Interviewer: An arginine sits among lysines on a helix of our target, a DUF4136 domain-containing protein from Bacteroidota.

The target sequence: MKSLKNTMLIATVALLLTSCAKIFYSPDANMLAEKQDIIAIIPPKISIAARKKVDAEALKEQQKTESINFQNEIYAWMLKRKMQGKIFKEVQQVETTNALLKKAGYPENPLTTKELCNILGVDGVMSSTFALSKPMSTGGAIAVALLFGGGGSTNEVRTTLSINDCANNKLIWNYEHKISGGIGSSPSRIVNKLMRKASKKMPYFKK

The starting minibinder, 72 residues long: QYEPGETAADQEDNIREILEELLQVAEQGEGNEQRIQDYILMVIDEYSEMPPELRRKYRHLVISVIFYVLFN

Here is the predicted structure of the unmutated complex.
Amino acid sequence: MKSLKNTMLIATVALLLTSCAKIFYSPDANMLAEKQDIIAIIPPKISIAARKKVDAEALKEQQKTESINFQNEIYAWMLKRKMQGKIFKEVQQVETTNALLKKAGYPENPLTTKELCNILGVDGVMSSTFALSKPMSTGGAIAVALLFGGGGSTNEVRTTLSINDCANNKLIWNYEHKISGGIGSSPSRIVNKLMRKASKKMPYFKK
Amino acid sequence: QYEPGETAADQEDNIREILEELLQVAEQGEGNEQRIQDYILMVIDEYSEMPPELRRKYRHLVISVIFYVLFN
Repeated sequence: MKSLKNTMLIATVALLLTSCAKIFYSPDANMLAEKQDIIAIIPPKISIAARKKVDAEALKEQQKTESINFQNEIYAWMLKRKMQGKIFKEVQQVETTNALLKKAGYPENPLTTKELCNILGVDGVMSSTFALSKPMSTGGAIAVALLFGGGGSTNEVRTTLSINDCANNKLIWNYEHKISGGIGSSPSRIVNKLMRKASKKMPYFKK
Repeated sequence: QYEPGETAADQEDNIREILEELLQVAEQGEGNEQRIQDYILMVIDEYSEMPPELRRKYRHLVISVIFYVLFN
């Protein structure tokens, strides 16, 4: 009796201590993902928290520029996983996706997932959000930090990555993750952390 | 349906993958100093997220690879 109580208490505490990404799969995610041949990555939504009064136009322009940078990095990761033989989906070129979206007036003209699917001519749409707690900046002396370890204040990035199926007009997969530490200072490091973990959990991934 | 994020096996796979990529970047020669710094940061970040048992298992490997790329 005491041993069983202690075992259940330890298991409960262990569950409470896990810090997890949240991953959603629709019941038919694998089946629907298998039927997709070509997908598109739309420009991520980037939001950057401003702690001081800043030029709103400059911040808006930075968020637009970073959206394209993050999009290119996500695209590069999908190609990498294809080269590794782990994801076999064709990905519409970013230039093509963005040209079609610009012609439709997106994102100033908001579009539904079904409208995006039709305009882009793809089987699936990958969308994402990145909420940065600080503006991105160049890094410091990283080598010295290695020797002393760390746990100091860093940029926190809340990320989501979603896959929608165009044929059935439904969300089939969603990945939420919080990224912290010094890696939050560039698109490459943020996307590397996200995509290394998230891509292995996509319904596209061959284990 | 919502699922937990990472397992211990996932963490081991991730650290090995990052270390292999760091070695590949270091072998590409001059002009990769920023990428090497980025990968060293990513190795440390992934290592620091590991539980103590996995950190002990990978400590020597992580240190050895970082020294190799910094001094070769």

How do they meet?

Designer: All structures and binding outcomes here are computational estimates, with nothing measured. That arginine is target R196, and acidic side chains on the binder's first two helices pair with it and its basic neighbours. Binder helix 2 also covers hydrophobic target residues, and a short binder strand pairs with a target strand.

Interviewer: Do the binder substitutions E17W and Q34E strengthen binding?

Designer: No, predicted binding gets much weaker. E17, in helix 1, forms salt bridges with target R81, R196 and K200, which tryptophan cannot do, while Q34 in helix 2 has no stable contact. No reliable pose emerges, so blaming the lost charge is an inference.

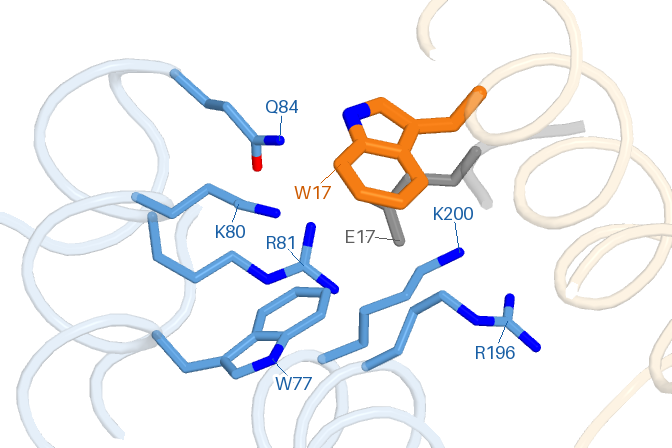
E17W, with the old side chain gray, the new one orange, and target residues including R81, R196 and K200 blue. These views use one predicted model apiece and draw its polar contacts as dashes; the text goes by what most predictions agree on, which may be fewer bonds.

Interviewer: How do I18R and E21W look for binding?

Designer: Very poor; predicted binding deteriorates sharply, and the binder cannot be placed with confidence. In helix 1, I18 rests against target R196, and E21 pairs with target K80 and R196. Adding a positive charge there while removing a negative one probably causes repulsion.

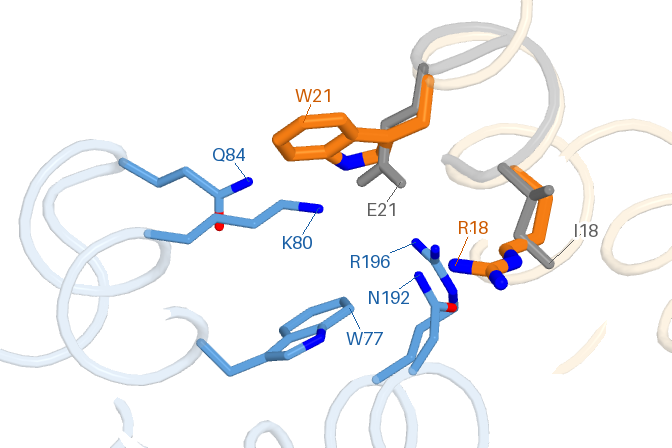
I18R and E21W, laid onto the earlier pose, near target K80, N192 and R196.

Interviewer: True or false: with Y2A, E6D and I44V, the binder no longer binds as well.

Designer: True, it is predicted to bind less well. D6 in the loop keeps the salt bridge to target K197, but A2 in the strand loses target F24, V44 in helix 2 loses target L146, and the pose shifts. The smaller side chains seem to sacrifice packing.

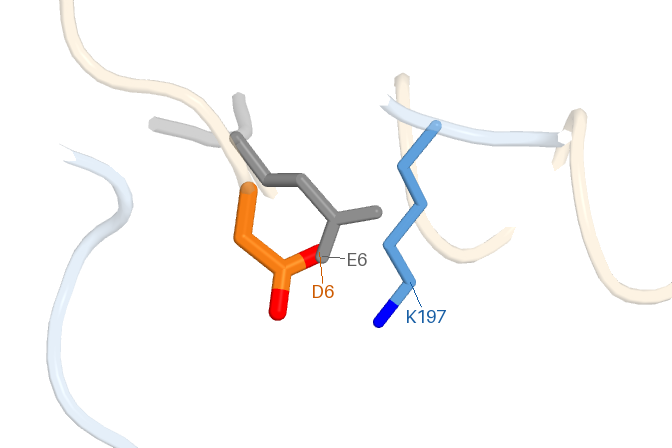
E6D beside target K197.

Interviewer: Is the design with Q1K, D13E and E46D a tighter or a looser binder?

Designer: Looser, by prediction. K1 keeps the backbone hydrogen bond to target Y25, and E13 still pairs with target K200. The binder moves, though, and D46 in helix 2 loses the salt bridge to target K197, perhaps because aspartate is too short.

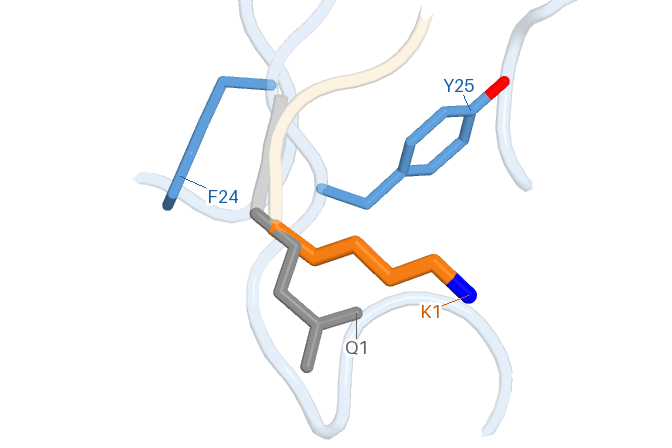
Q1K beside target F24 and Y25.

Interviewer: If the binder carried D10P, D38P and I44V, would binding get stronger?

Designer: No, it is expected to weaken greatly, with no dependable pose. The prolines replace acids that pair with target K201 and R189. Lacking a backbone amide hydrogen, they may also disrupt helices 1 and 2.

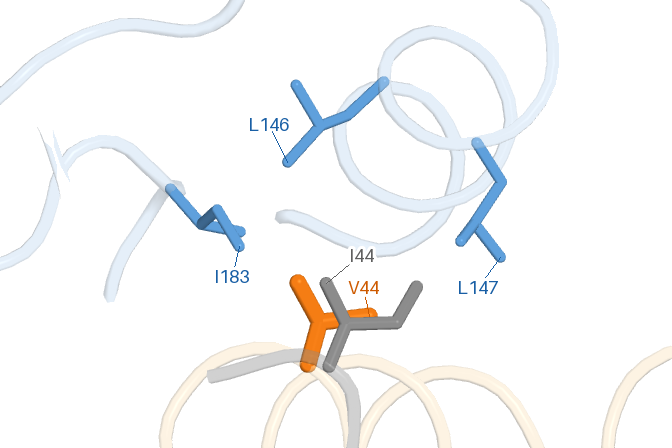
I44V near target L146, L147 and I183.

Interviewer: Do D10W and I44Y tend to improve or spoil binding?

Designer: They spoil it in the predictions. W10 lies against target K197 and K201 but gives up the salt bridge, while Y44 still meets target L146. Binder E6 and D45 also lose packing, so aromatic bulk apparently fails to compensate.

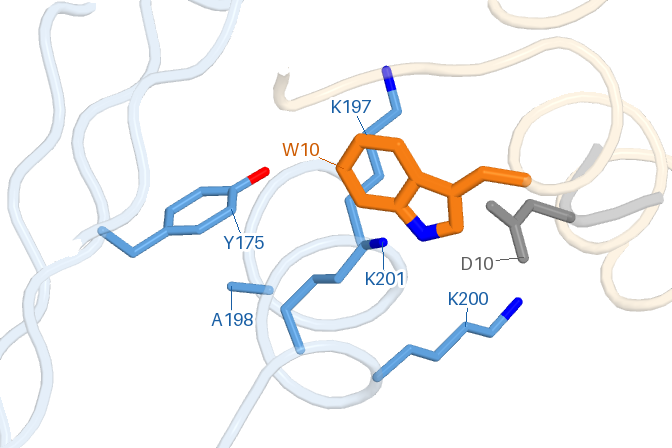
D10W near target Y175, K197 and K201.

Interviewer: Do E17D and I44R strengthen binding?

Designer: No, modelled binding gets far weaker. The shorter D17 keeps target K200 but loses R81 and R196. R44 only grazes target L146 and G151, and its charge probably suits that nonpolar patch poorly. The binder shifts, and its D13 and D38 lose their salt bridges.

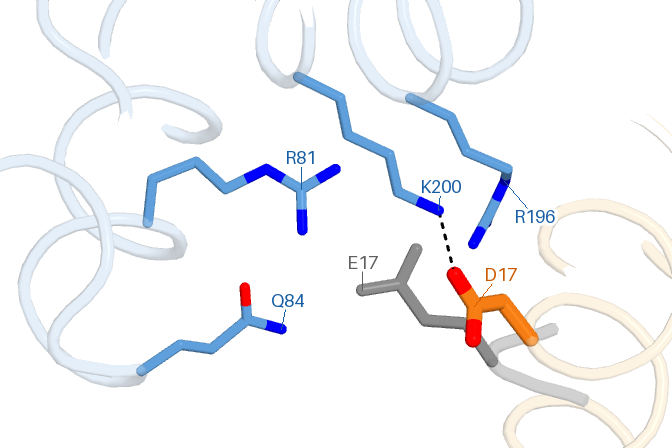
E17D near target R81, R196 and K200.

Interviewer: How do Q1L and D13F look?

Designer: Poor; computed binding deteriorates. L1 preserves the backbone bond to target Y25. F13, in helix 1, touches target K200 without pairing with its charge. Binder D10 picks up that lysine, but E17 and D45 each lose a salt bridge, which may outweigh the gain.

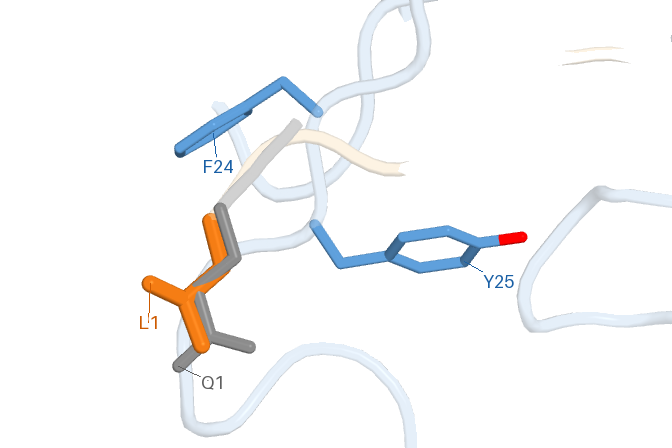
Q1L beside target F24 and Y25.

Interviewer: True or false: with N14D and I18L, the binder falls behind the starting design.

Designer: False; it is predicted to bind better, and this replaces the start as the working design. Both helix 1 positions stay against target R196. Where N14 offers a hydrogen bond to target K200, D14 forms salt bridges with both K197 and K200. The added charge plausibly helps, though neither substitution is tested alone.

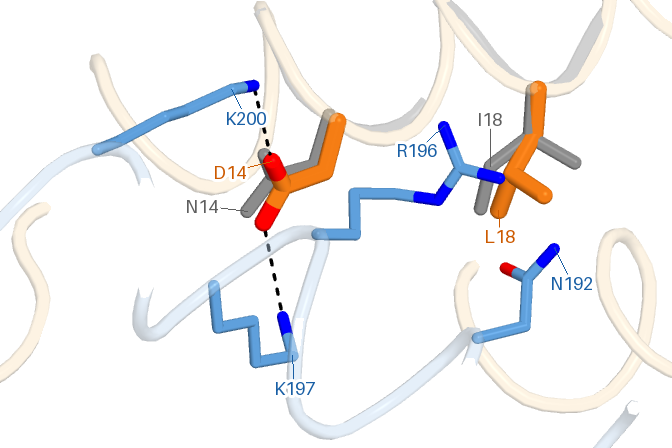
N14D and I18L near target R196, K197 and K200.

Interviewer: Relative to the working design, is one with M42L, D45S and F71N tighter or looser?

Designer: Tighter, as modelled, and all three carry forward. In helix 2, L42 keeps target R189 and N192 and adds packing against K193. S45 trades a salt bridge with target K193 for hydrogen bonds to that lysine and the target's S180 backbone, so a small polar group seems to fit. Position 71, in helix 3, has no lasting contact either way.

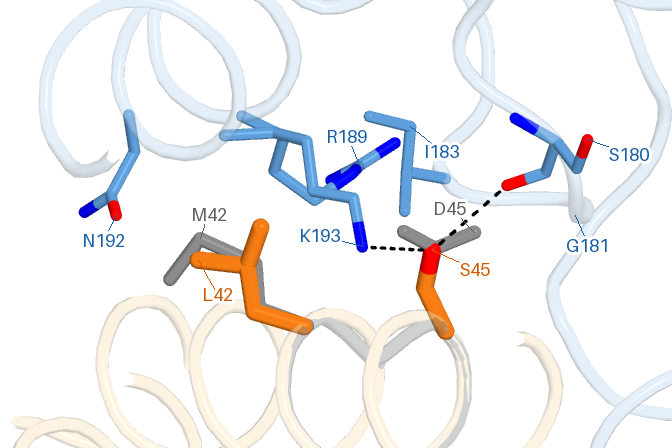
M42L and D45S, with the old binder laid onto the new pose, near target S180, N192 and K193.

Interviewer: Would D14E, E17W and L41N make binding stronger?

Designer: No, it is predicted to weaken instead. E14 pairs with target R196 in place of the lysines, and W17 leans on R196 without the former salt bridges. N41, in helix 2, adds hydrogen bonds to target T138 and the G182 backbone, apparently too little to offset the lost charge pairing.

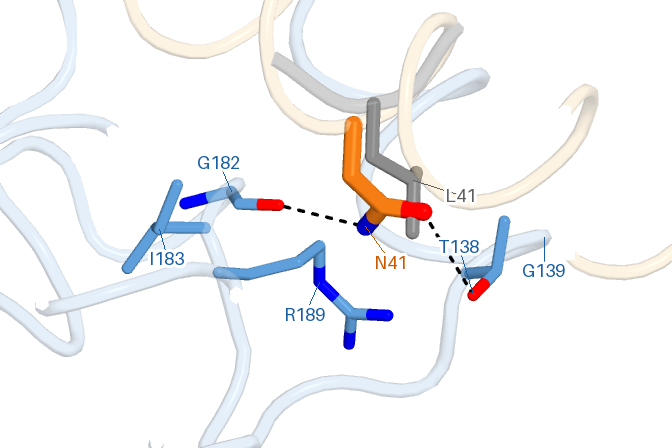
L41N near target T138, G182 and R189.

Interviewer: Do D38E and E49L improve or spoil binding?

Designer: They spoil predicted binding. Both sit in helix 2. E38 keeps the charge yet loses the salt bridge to target R189, suggesting that length matters. L49 cannot replace glutamate's bonds to target K193 and the S180 backbone, and finds no steady partner.

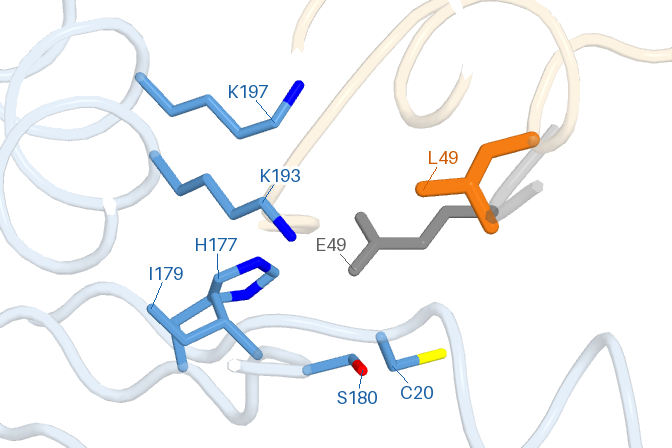
E49L near target H177, S180 and K193.

Interviewer: Do E6D and L19F strengthen binding?

Designer: Yes, computed binding strengthens, and both join the working design. D6 holds target K197 and adds packing against H177. F19, in helix 1, has no stable target contact, like the leucine before it, yet binder Q37 and L41 now reach target T138 while some other contacts lapse. E6D also appears in an earlier, weaker design, and the contacts do not settle which substitution helps.

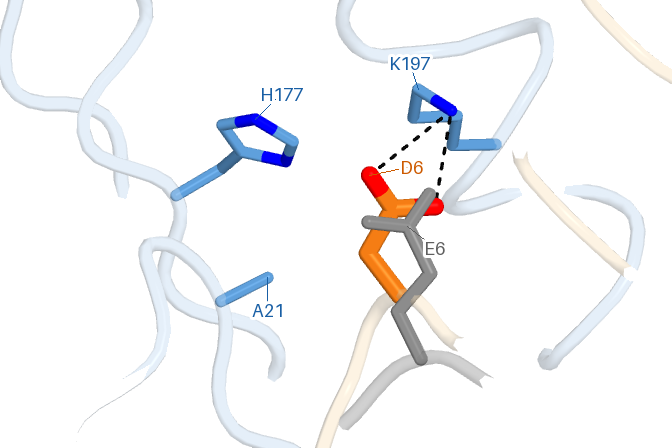
E6D near target A21, H177 and K197.

Interviewer: How do L42K and I63L look?

Designer: Very poor; modelled binding falls steeply and the pose moves. L42 nestles against target I183, N192 and K193, whereas K42 only brushes N192, possibly repelled by the basic helix. In binder helix 3, L63 loses isoleucine's contact with target L146.

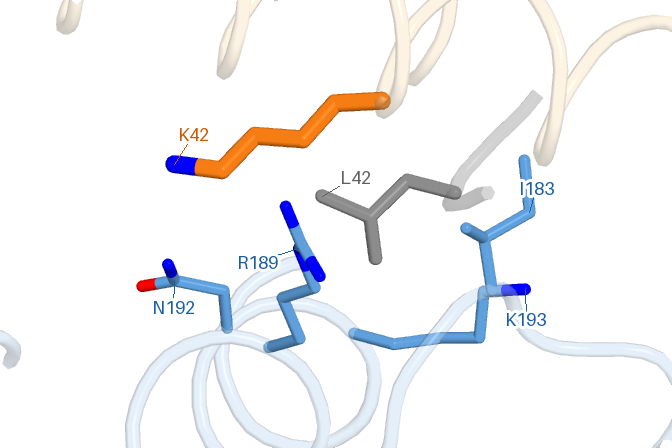
L42K near target I183, N192 and K193.

Interviewer: True or false: with G5A and S45D, the binder no longer matches the working design.

Designer: True, it is expected to bind less well. A5, in the loop, gains packing and a hydrogen bond to target K201 but loses glycine's backbone pairing with target A21. D45 regains the salt bridge to target K193 but drops the bond to S180. Those losses, along with contacts to target T138, may outweigh the salt bridges regained.

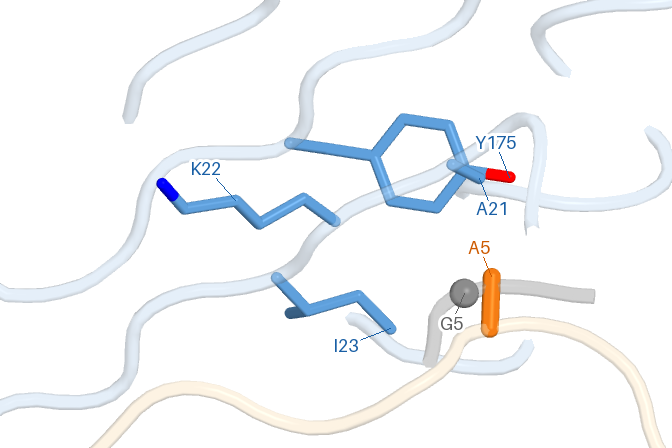
G5A near target A21, K22 and I23.

Interviewer: Is the design with L42P and R59L tighter or looser?

Designer: Far looser, by prediction. P42 gives up leucine's packing, scarcely reaches target R189 and probably distorts helix 2. L59, in helix 3, loses only faint contacts with target L146 and G149. The binder shifts, and its Q37 leaves target T138.

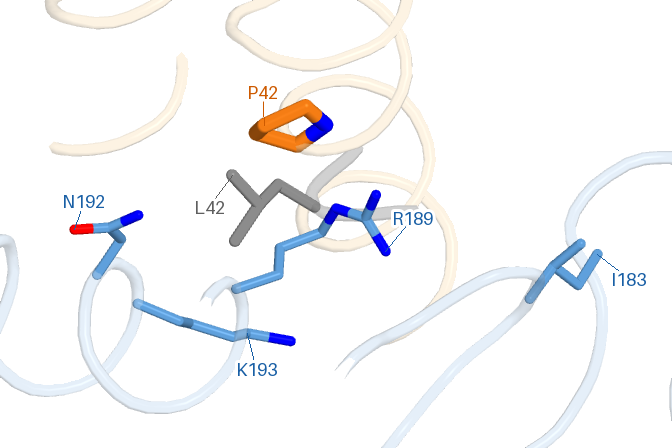
L42P near target I183, R189 and K193.

Interviewer: Would L42Q and S45H make binding stronger?

Designer: No, predicted binding weakens. H45 hydrogen-bonds to target S180, G181 and K193 and adds packing, but Q42 merely skims target N192 and R196. Losing leucine's hydrophobic fit may cost more than histidine supplies.

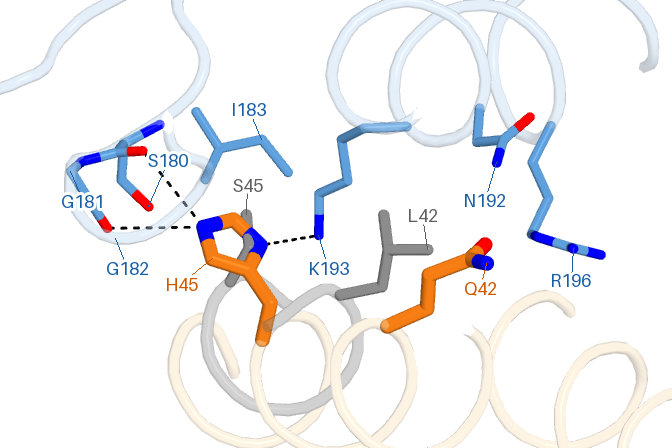
L42Q and S45H near target S180, G181, I183, N192 and K193.

Interviewer: Which design comes out best overall?

Designer: The one carrying E6D, N14D, I18L, L19F, M42L, D45S and F71N. It is predicted to bind far better than the start, with a confidently modelled interface.

Its sequence: QYEPGDTAADQEDDIRELFEELLQVAEQGEGNEQRIQDYILLVISEYSEMPPELRRKYRHLVISVIFYVLNN

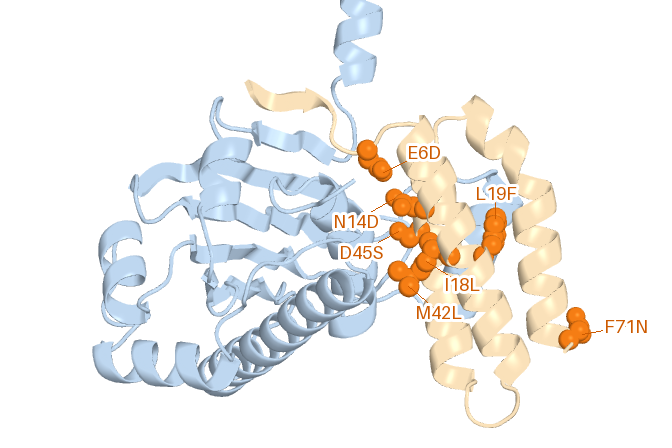
The final complex, with the target pale blue, the binder pale orange, and side chains that differ from the start as orange spheres.

Interviewer: What does this target want from a binder?

Designer: The predictions favor acids facing the target's basic helix, from R189 to K201: aspartate at binder positions 6, 10, 14 and 38, and glutamate at 17, 21, 46 and 49. They also favor aliphatic packing, with binder L18 against target R196, L41 against T138 and R189, L42 against I183, N192 and K193, and I40, I44 and I63 over the target's I142, A145 and L146. Binder S45 supplies a small hydrogen-bonding group beside target S180, while the binder's opening segment pairs backbones with the target strand and sets the aromatic Y2 on target F24.

Because the substitutions come in groups, each preference is an inference. Still, the predictions argue against trading interface acids for hydrophobic side chains, placing positive charges at 18, 42 or 44, putting proline in the contacting helices, and assuming that aspartate and glutamate are interchangeable.